# Refining a nanobody against arsenate reductase, residue by residue

The target is an arsenate reductase from Alphaproteobacteria, possibly a single domain of it, and the binder is a nanobody of 117 residues. Every structure and outcome here comes from computation, with no affinity measured.

Target sequence: MLKDSTLKVWGLKNCDTCKKATKWLDAENIDYEFLDIRNPTPDQATLKHWLSEAGDKILINRRSTSWRNLSDEQKNSTTEQQFLTLITENPTLIKRPVFVKHSVKQDEKTQITVGFNAKNPPF

Starting nanobody: EVQLVESGGGLVQTGGSLRLSCTASGSISNFVYMGWYRQVPGTQYELVAGITRRGRIYYEDSVKGRFTISRDNAKNTLYLQMNSLKPEDTGMYYCAGLTLLSLGYSWGQGTQVTVSS

Predicted complex (target, then binder):
């Protein structure tokens, strides 16, 4: 038996895409919890899960100032462990928002999606 | 698991009309968002029209004024009325629905729309 899951929205309050997402959720009367990605930063196990589920091409914002400030060697990262290290040390590399859903059903894994577009909601 | 089945596609001349239907095996009132998507072979899927549970409607720019999305909760059916059809509207049309209780989107199998000159 499935029940409504608590939706978590990880991001920054001043991020335009995050604001669009929360406004859309409010307008549709969808309950959610907003979590600041910097305080507290998600733990290593959570970040590893997000990276595994979404992949680096989706999860990492290569247009961010944090990315531009990386060394050439860091920008040439190719392994999951390298990307996990990058986002652990630089959480603002993470593309926002990250939506996290928990199923109330036992044994189902946490599901995530990244980014928001009101014309094609990602959840 | 909710199943979605599209119907109403076919061959029609330029300027003609078609009405697509998407019937759900369960209540569509539980979808927070439903939409029609289309694909010409060898291209990416694109949203054609979408509607939220509370009635907010979105259209792709090239179909505005020609297409109308609607739903009938009592019949568990989503509709797409397509008027003034053009050859570039040709493609496979898919119905999709989003709930927070599912694994994201549920997709139908698609229905072909072909618009001849």
């Amino acid at each position: 038996m499935l029940k409504d899951s608590t939706l978590k929205v990880w991001g920054l309050k001043n991020c335009d895409t995050c604001k669009k997402a929360t406004k859309w959720l409010d307008a549709e009367n969808i309950d959610y919890e907003f979590l600041d990605i910097r305080n507290p930063t998600p733990d290593q196990a959570t970040l590893k899960h997000w990276l595994s589920e979404a992949g680096d091409k989706i999860l990492i914002n290569r247009r961010s100032t944090s990315w531009r400030n990386l060394s050439d060697e860091q920008k040439n990262s190719t392994t999951e462990q390298q990307f996990l290290t990058l986002i652990t040390e630089n959480p603002t590399l993470i593309k926002r928002p990250v939506f996290v859903k928990h199923s109330v059903k036992q044994d189902e894994k946490t599901q995530i999606t990244v980014g928001f577009n009101a014309k094609n909601p990602p959840f | 698991e909710v199943q979605l089945v599209e119907s109403g596609g076919g061959l029609v001349q330029t300027g003609g009309s078609l009405r697509l239907s998407c019937t759900a095996s369960g209540s569509i009132s539980n979808f927070v968002y439903m939409g029609w998507y289309r694909q010409v072979p060898g291209t990416q899927y694109e949203l054609v029209a979408g509607i939220t549970r509370r009635g907010r409607i979105y259209y792709e720019d090239s179909v505005k004024g020609r297409f109308t999305i609607s739903r009938d909760n009592a019949k568990n059916t989503l509709y797409l009325q397509m008027n003034s059809l053009k050859p570039e509207d040709t493609g496979m049309y898919y119905c999709a629905g989003l709930t927070l209780l599912s694994l994201g989107y549920s997709w139908g199998q698609g229905t072909q729309v072909t618009v001849s000159s």

Residues are numbered sequentially along each chain, without an antibody numbering scheme.

The starting design spans the target's helix around W24 and its C-terminal tail. At the helix, CDR2 residues T52 and R54 hydrogen-bond to the target's E28, while V32 of CDR1 rests against nearby I30. The nanobody's Y58 reaches from W24 to the tail, which is also held by Y33, framework residues Y37 and L47, and CDR3 residues L98 and Y105.

Each variant is built from, and compared with, the best design so far, called the working design.

## Around the helix and the tail

T99E replaces a CDR3 threonine that has no stable contact with the target. The variant is a poorer predicted binder, and its position on the target becomes uncertain. With no contact to lose, the cause is unclear, though the added charge may suit this loop badly.

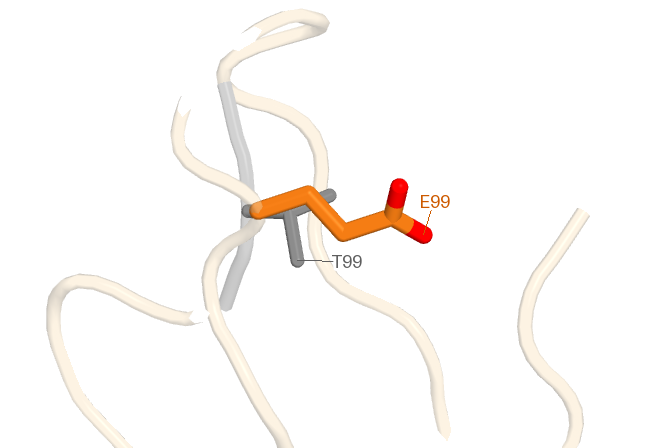
T99E, with no target residue near enough to draw; close-ups show the old side chain in gray, the new in orange and target residues in blue. The close-ups each come from a single predicted structure, whose polar contacts are dashed; a bond that most other predictions lack is treated as absent in the text.

Y58L removes the CDR2 tyrosine that hydrogen-bonds to the target's W24 and lies against A118 and K119. This too is a poorer predicted binder, with no reliable pose. Leucine lacks both the hydroxyl and the broad ring, so it probably cannot bridge helix and tail.

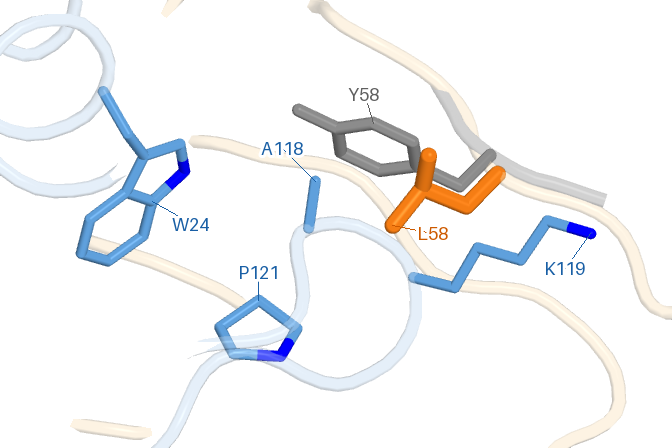
Y58L beside the target's W24, A118, K119 and P121.

T52S/Y105G alters both sides of the site. T52 touches the target's W24 and hydrogen-bonds to E28, while Y105 bonds to N120 and the backbone of P121. The pair gives a poorer predicted binder that cannot be placed with confidence. Serine loses a methyl group and glycine a whole side chain, and either loss could be responsible.

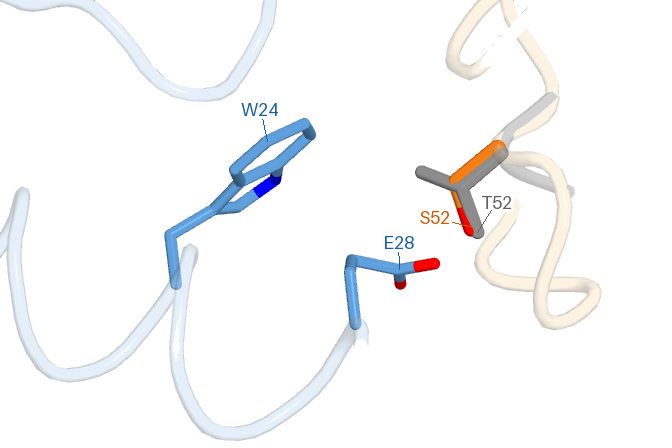
T52S near the target's W24 and E28, with the variant overlaid on the earlier pose.

R54L replaces a CDR2 arginine that hydrogen-bonds to the backbone of the target's A27 and, through its own backbone, to E28. The result is a comparable predicted binder, and the working design keeps arginine. Leucine rests against E28 and N29 without either bond, suggesting that nonpolar contact can compensate here.

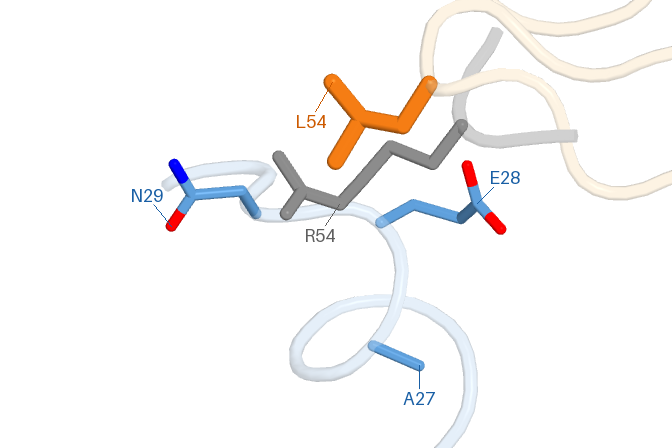
R54L with the target's A27, E28 and N29.

## CDR3 and the target's strands

L101A shortens a CDR3 leucine that makes no lasting contact with the target. The variant is a better predicted binder and becomes the working design. Alanine only grazes the target's K101, so new contact explains little. Removing unused bulk may let the loop settle more easily.

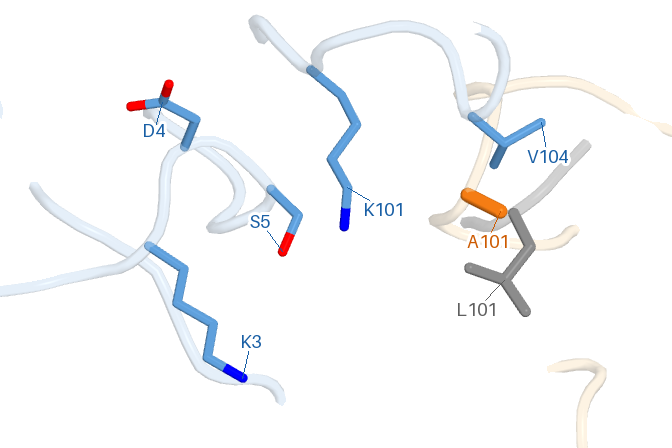
L101A amid the target's K3, D4, S5, K101 and V104.

L103I changes a CDR3 leucine that now lies against the target's F99, V100, K101, Q111, I112 and F123. This yields a far better predicted binder, and isoleucine is carried forward alongside A101.

The new side chain sits against the target's S103, Q106, K109 and Q111, and its backbone bonds to Q106. The nanobody's T99 and A101 gain backbone hydrogen bonds to the target's K101 and S103, respectively, and R56 of CDR2 gains contact with W24. Isoleucine branches close to the backbone and favors extended conformations, which may help CDR3 line up along the target.

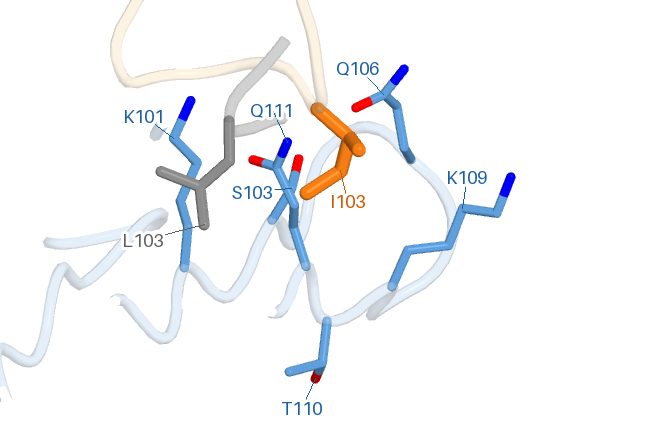
L103I near the target's K101, S103, Q106, K109 and Q111, with the earlier binder overlaid on the variant's pose.

## The C-terminal tail

Y33E replaces the CDR1 tyrosine that hydrogen-bonds to the backbone of the target's K119 and leans on P121. A far poorer predicted binder results, with no dependable pose. Aromatic rings sit well against proline, whereas glutamate offers little nonpolar surface and cannot normally donate a hydrogen bond.

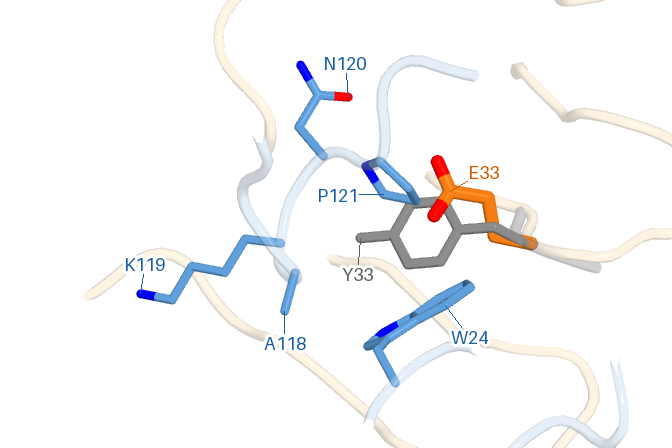
Y33E by the target's W24 and A118 to P121, with the variant overlaid on the earlier pose.

Y105K changes a tyrosine that, in the working design, bonds to the backbone of the target's P121. It is a far poorer predicted binder. Lysine keeps that bond and adds one to N120, which the nanobody's Y37 also gains contact with. However, the backbone bonds from A101 and I103 to the target's S103 and Q106 disappear. The local gain seems to be outweighed by a disturbance further along CDR3.

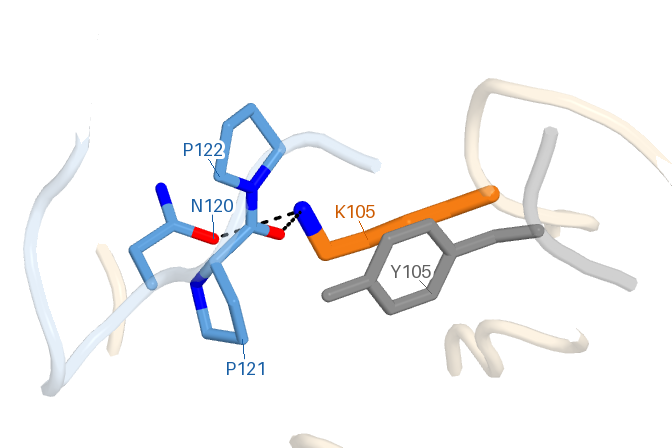
Y105K with the target's N120, P121 and P122.

L98F enlarges a CDR3 leucine that nestles against the target's P121 and F123. The variant is a poorer predicted binder. Phenylalanine retains only the F123 contact, and its rigid ring may fit this space less well.

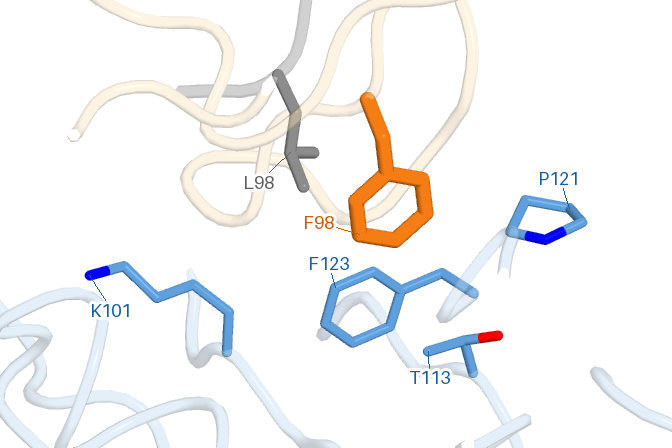
L98F among the target's K101, T113, P121 and F123.

## CDR2 at the helix, and the flank of CDR3

R56S/G104Y combines replacements in CDR2 and CDR3. R56 lies against the target's W24, bonds to its backbone and forms a salt bridge with E28, while G104 only brushes Q111. Together they make a far poorer predicted binder. The nanobody docks differently, with S56 at the target's M1 and D31, and Y104 just reaching A45. Losing the salt bridge is a plausible cause, but so is crowding by tyrosine.

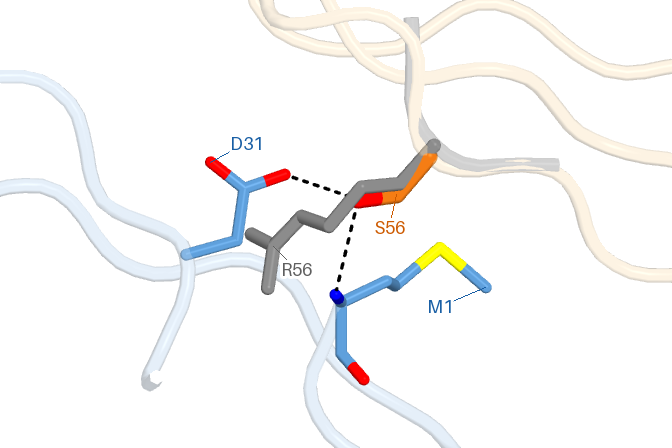
R56S with the target's M1 and D31, the earlier binder overlaid on the variant's pose.

T52I replaces the threonine that touches the target's W24 and hydrogen-bonds to E28. This is a far poorer predicted binder. The pose changes, leaving isoleucine without a consistent partner. Both residues are branched, but isoleucine is larger and has no hydroxyl, so this spot probably needs a compact hydrogen-bond donor.

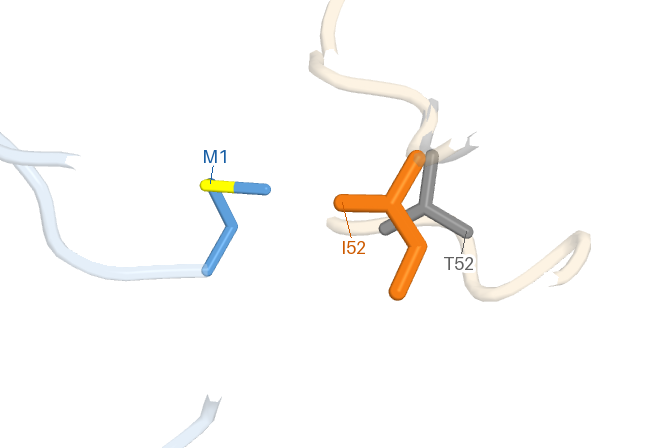
T52I and the target's M1, the earlier binder overlaid on the variant's pose.

T52H/R56W replaces both of those CDR2 partners of the target's W24 and E28. The outcome is a poorer predicted binder. In an altered pose, both new rings touch the target's P91, and tryptophan also meets R38. They may be too bulky for the helix site, though their separate effects are unknown.

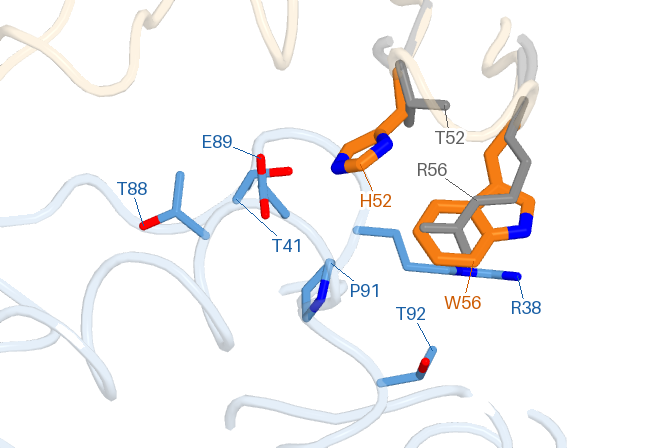
T52H/R56W near the target's R38, T88, E89 and P91, the earlier binder overlaid on the variant's pose.

## CDR3 and the neighboring loops

G104K adds a long side chain where glycine makes only glancing contact with the target's Q111. The variant is a poorer predicted binder. K104 bonds to the backbone of the target's I112, and the nanobody's I103 picks up F99, I112 and F123. Meanwhile, L47 and Y58 lose the target's K119, and Y58 also loses A118. CDR3 appears to shift at the expense of the hold on the tail.

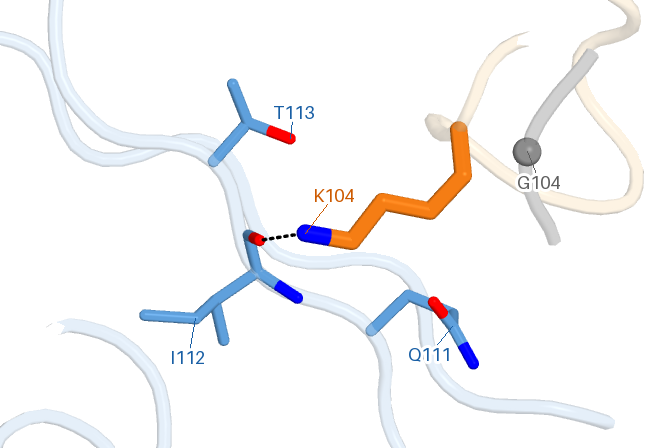
G104K alongside the target's Q111, I112 and T113.

S102T/I103R changes adjacent CDR3 residues. The backbone of S102 bonds to the target's K101, and I103 lies along S103, Q106, K109 and Q111. The pair produces a far poorer predicted binder with an unresolved pose. Arginine may be unwelcome beside the target's lysines, but threonine's extra methyl could also interfere.

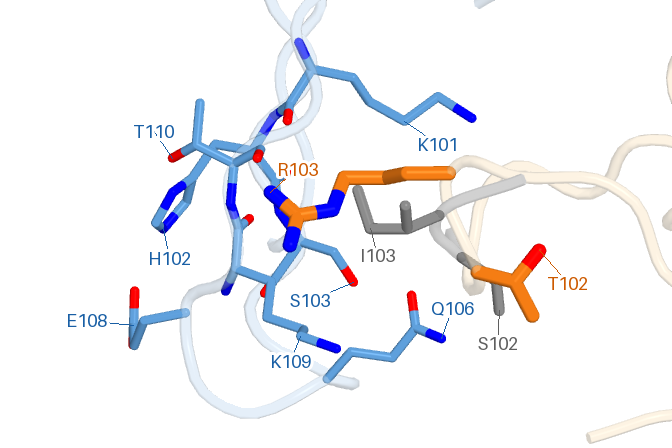
S102T/I103R near the target's K101, S103, Q106 and K109, with the variant overlaid on the earlier pose.

Y33N/L98Y alters two nanobody residues that touch the target's P121. Y33 also bonds to the K119 backbone, and L98 meets F123. This is again a far poorer predicted binder, lacking a trustworthy pose. Removing the ring at 33 and adding one at 98 each echo an earlier setback, so both may contribute.

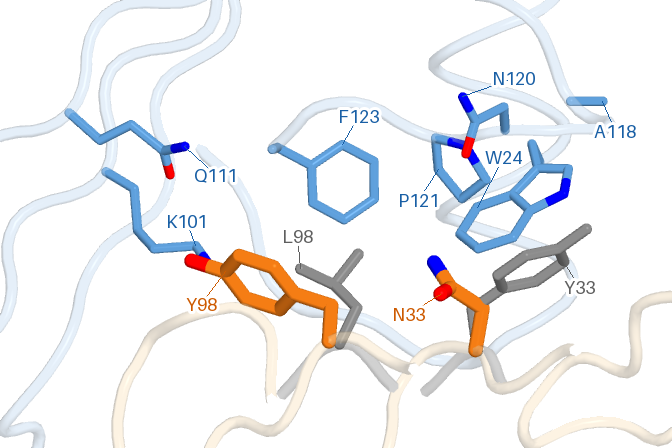
Y33N/L98Y near the target's N120, P121 and F123, with the variant overlaid on the earlier pose.

L100Y/I103L restores leucine at 103, in place of the isoleucine lying along the target's S103 to Q111. It also replaces L100, which touches the target's I30 and F123 and makes a backbone bond to S5. The variant is a far poorer predicted binder, and no convincing pose emerges. Undoing L103I could account for much of this, so tyrosine's own effect is uncertain.

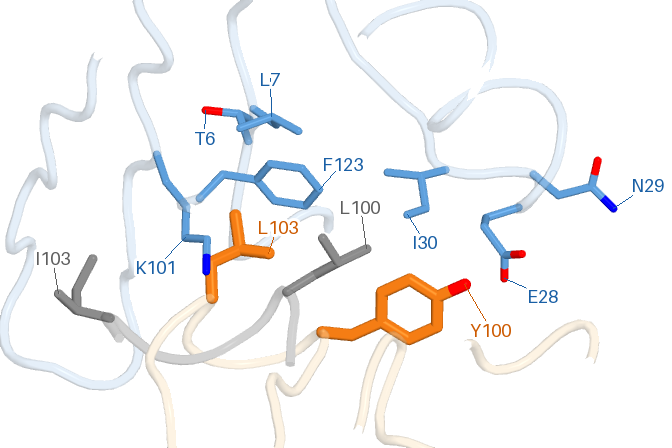
L100Y/I103L near the target's I30, K101 and F123, with the variant overlaid on the earlier pose.

R53E reverses the charge of a CDR2 residue whose backbone bonds to the target's E28. It gives a far poorer predicted binder with no settled placement. Glutamate could in principle make the same backbone bond, so repulsion from E28 is a likely explanation.

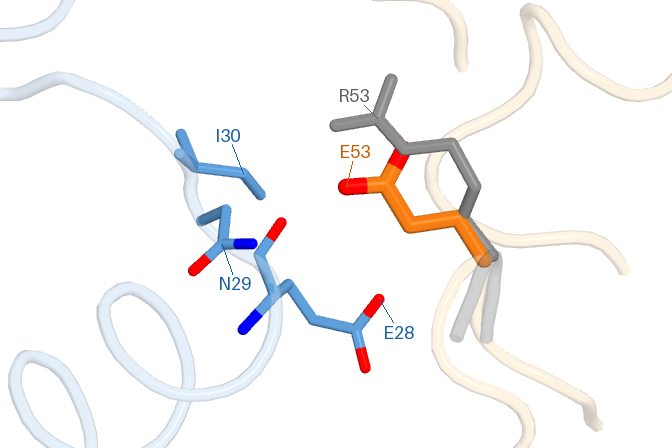
R53E by the target's E28, N29 and I30, with the variant overlaid on the earlier pose.

A101Q/Y105R changes two CDR3 residues: A101, whose backbone bonds to the target's S103, and Y105, which bonds to the backbone of P121. The variant is a better predicted binder and becomes the working design.

Q101 keeps the S103 bond, R105 bonds to both N120 and the P121 backbone, and the nanobody's Y37 gains contact with N120. Lysine at 105 has the same partners, but here the backbone bonds along CDR3 survive. That may explain the difference, although neither replacement can be credited alone.

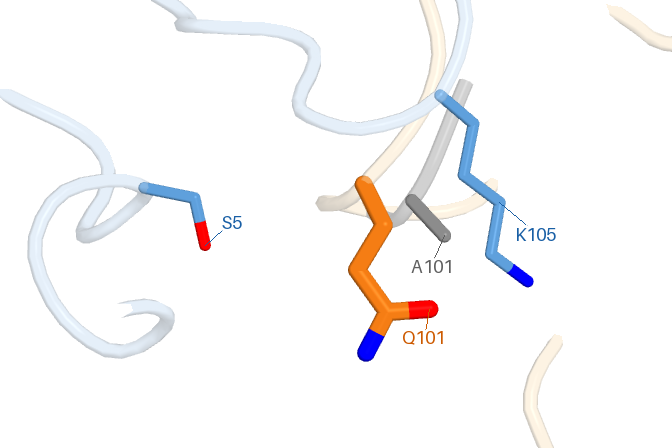
A101Q with the target's S5 and K105.

## The resulting interface

The best design overall carries L101Q/L103I/Y105R. It is a far better predicted binder than the start, with a moderately confident modelled interface.

Final nanobody: EVQLVESGGGLVQTGGSLRLSCTASGSISNFVYMGWYRQVPGTQYELVAGITRRGRIYYEDSVKGRFTISRDNAKNTLYLQMNSLKPEDTGMYYCAGLTLQSIGRSWGQGTQVTVSS

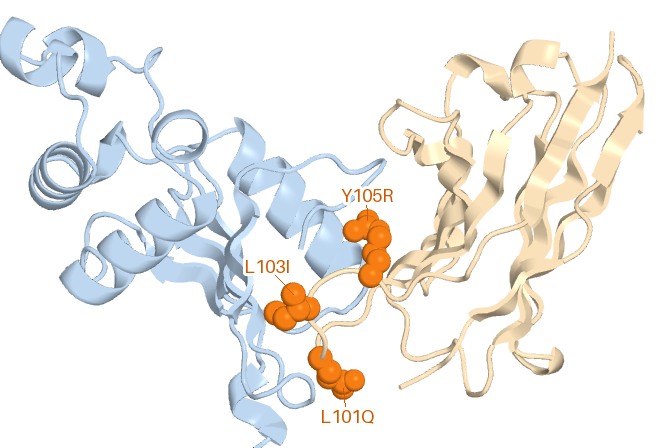
The final complex, with the target pale blue, the nanobody pale orange and side chains that differ from the start as orange spheres.

At the target's W24 and E28, the predictions favor a small hydroxyl-bearing threonine at nanobody position 52 and no negative charge at 53. R56 supplies a salt bridge, though it is never replaced alone, and position 54 tolerates leucine.

At the tail, they favor tyrosines at 33 and 58, which combine ring contact with hydrogen bonding, and leucine rather than an aromatic at 98. In the final model, the nanobody's D61 also forms a salt bridge with the target's K119.

Along the target's K101 to Q111, they favor a CDR3 held by backbone hydrogen bonds, with isoleucine at 103, glycine at 104, and glutamine at 101 paired with arginine at 105. They argue against glutamate at 33, 53 or 99, bulk at 52, and lysine at 104 or 105, where a new local bond comes with lost contacts elsewhere.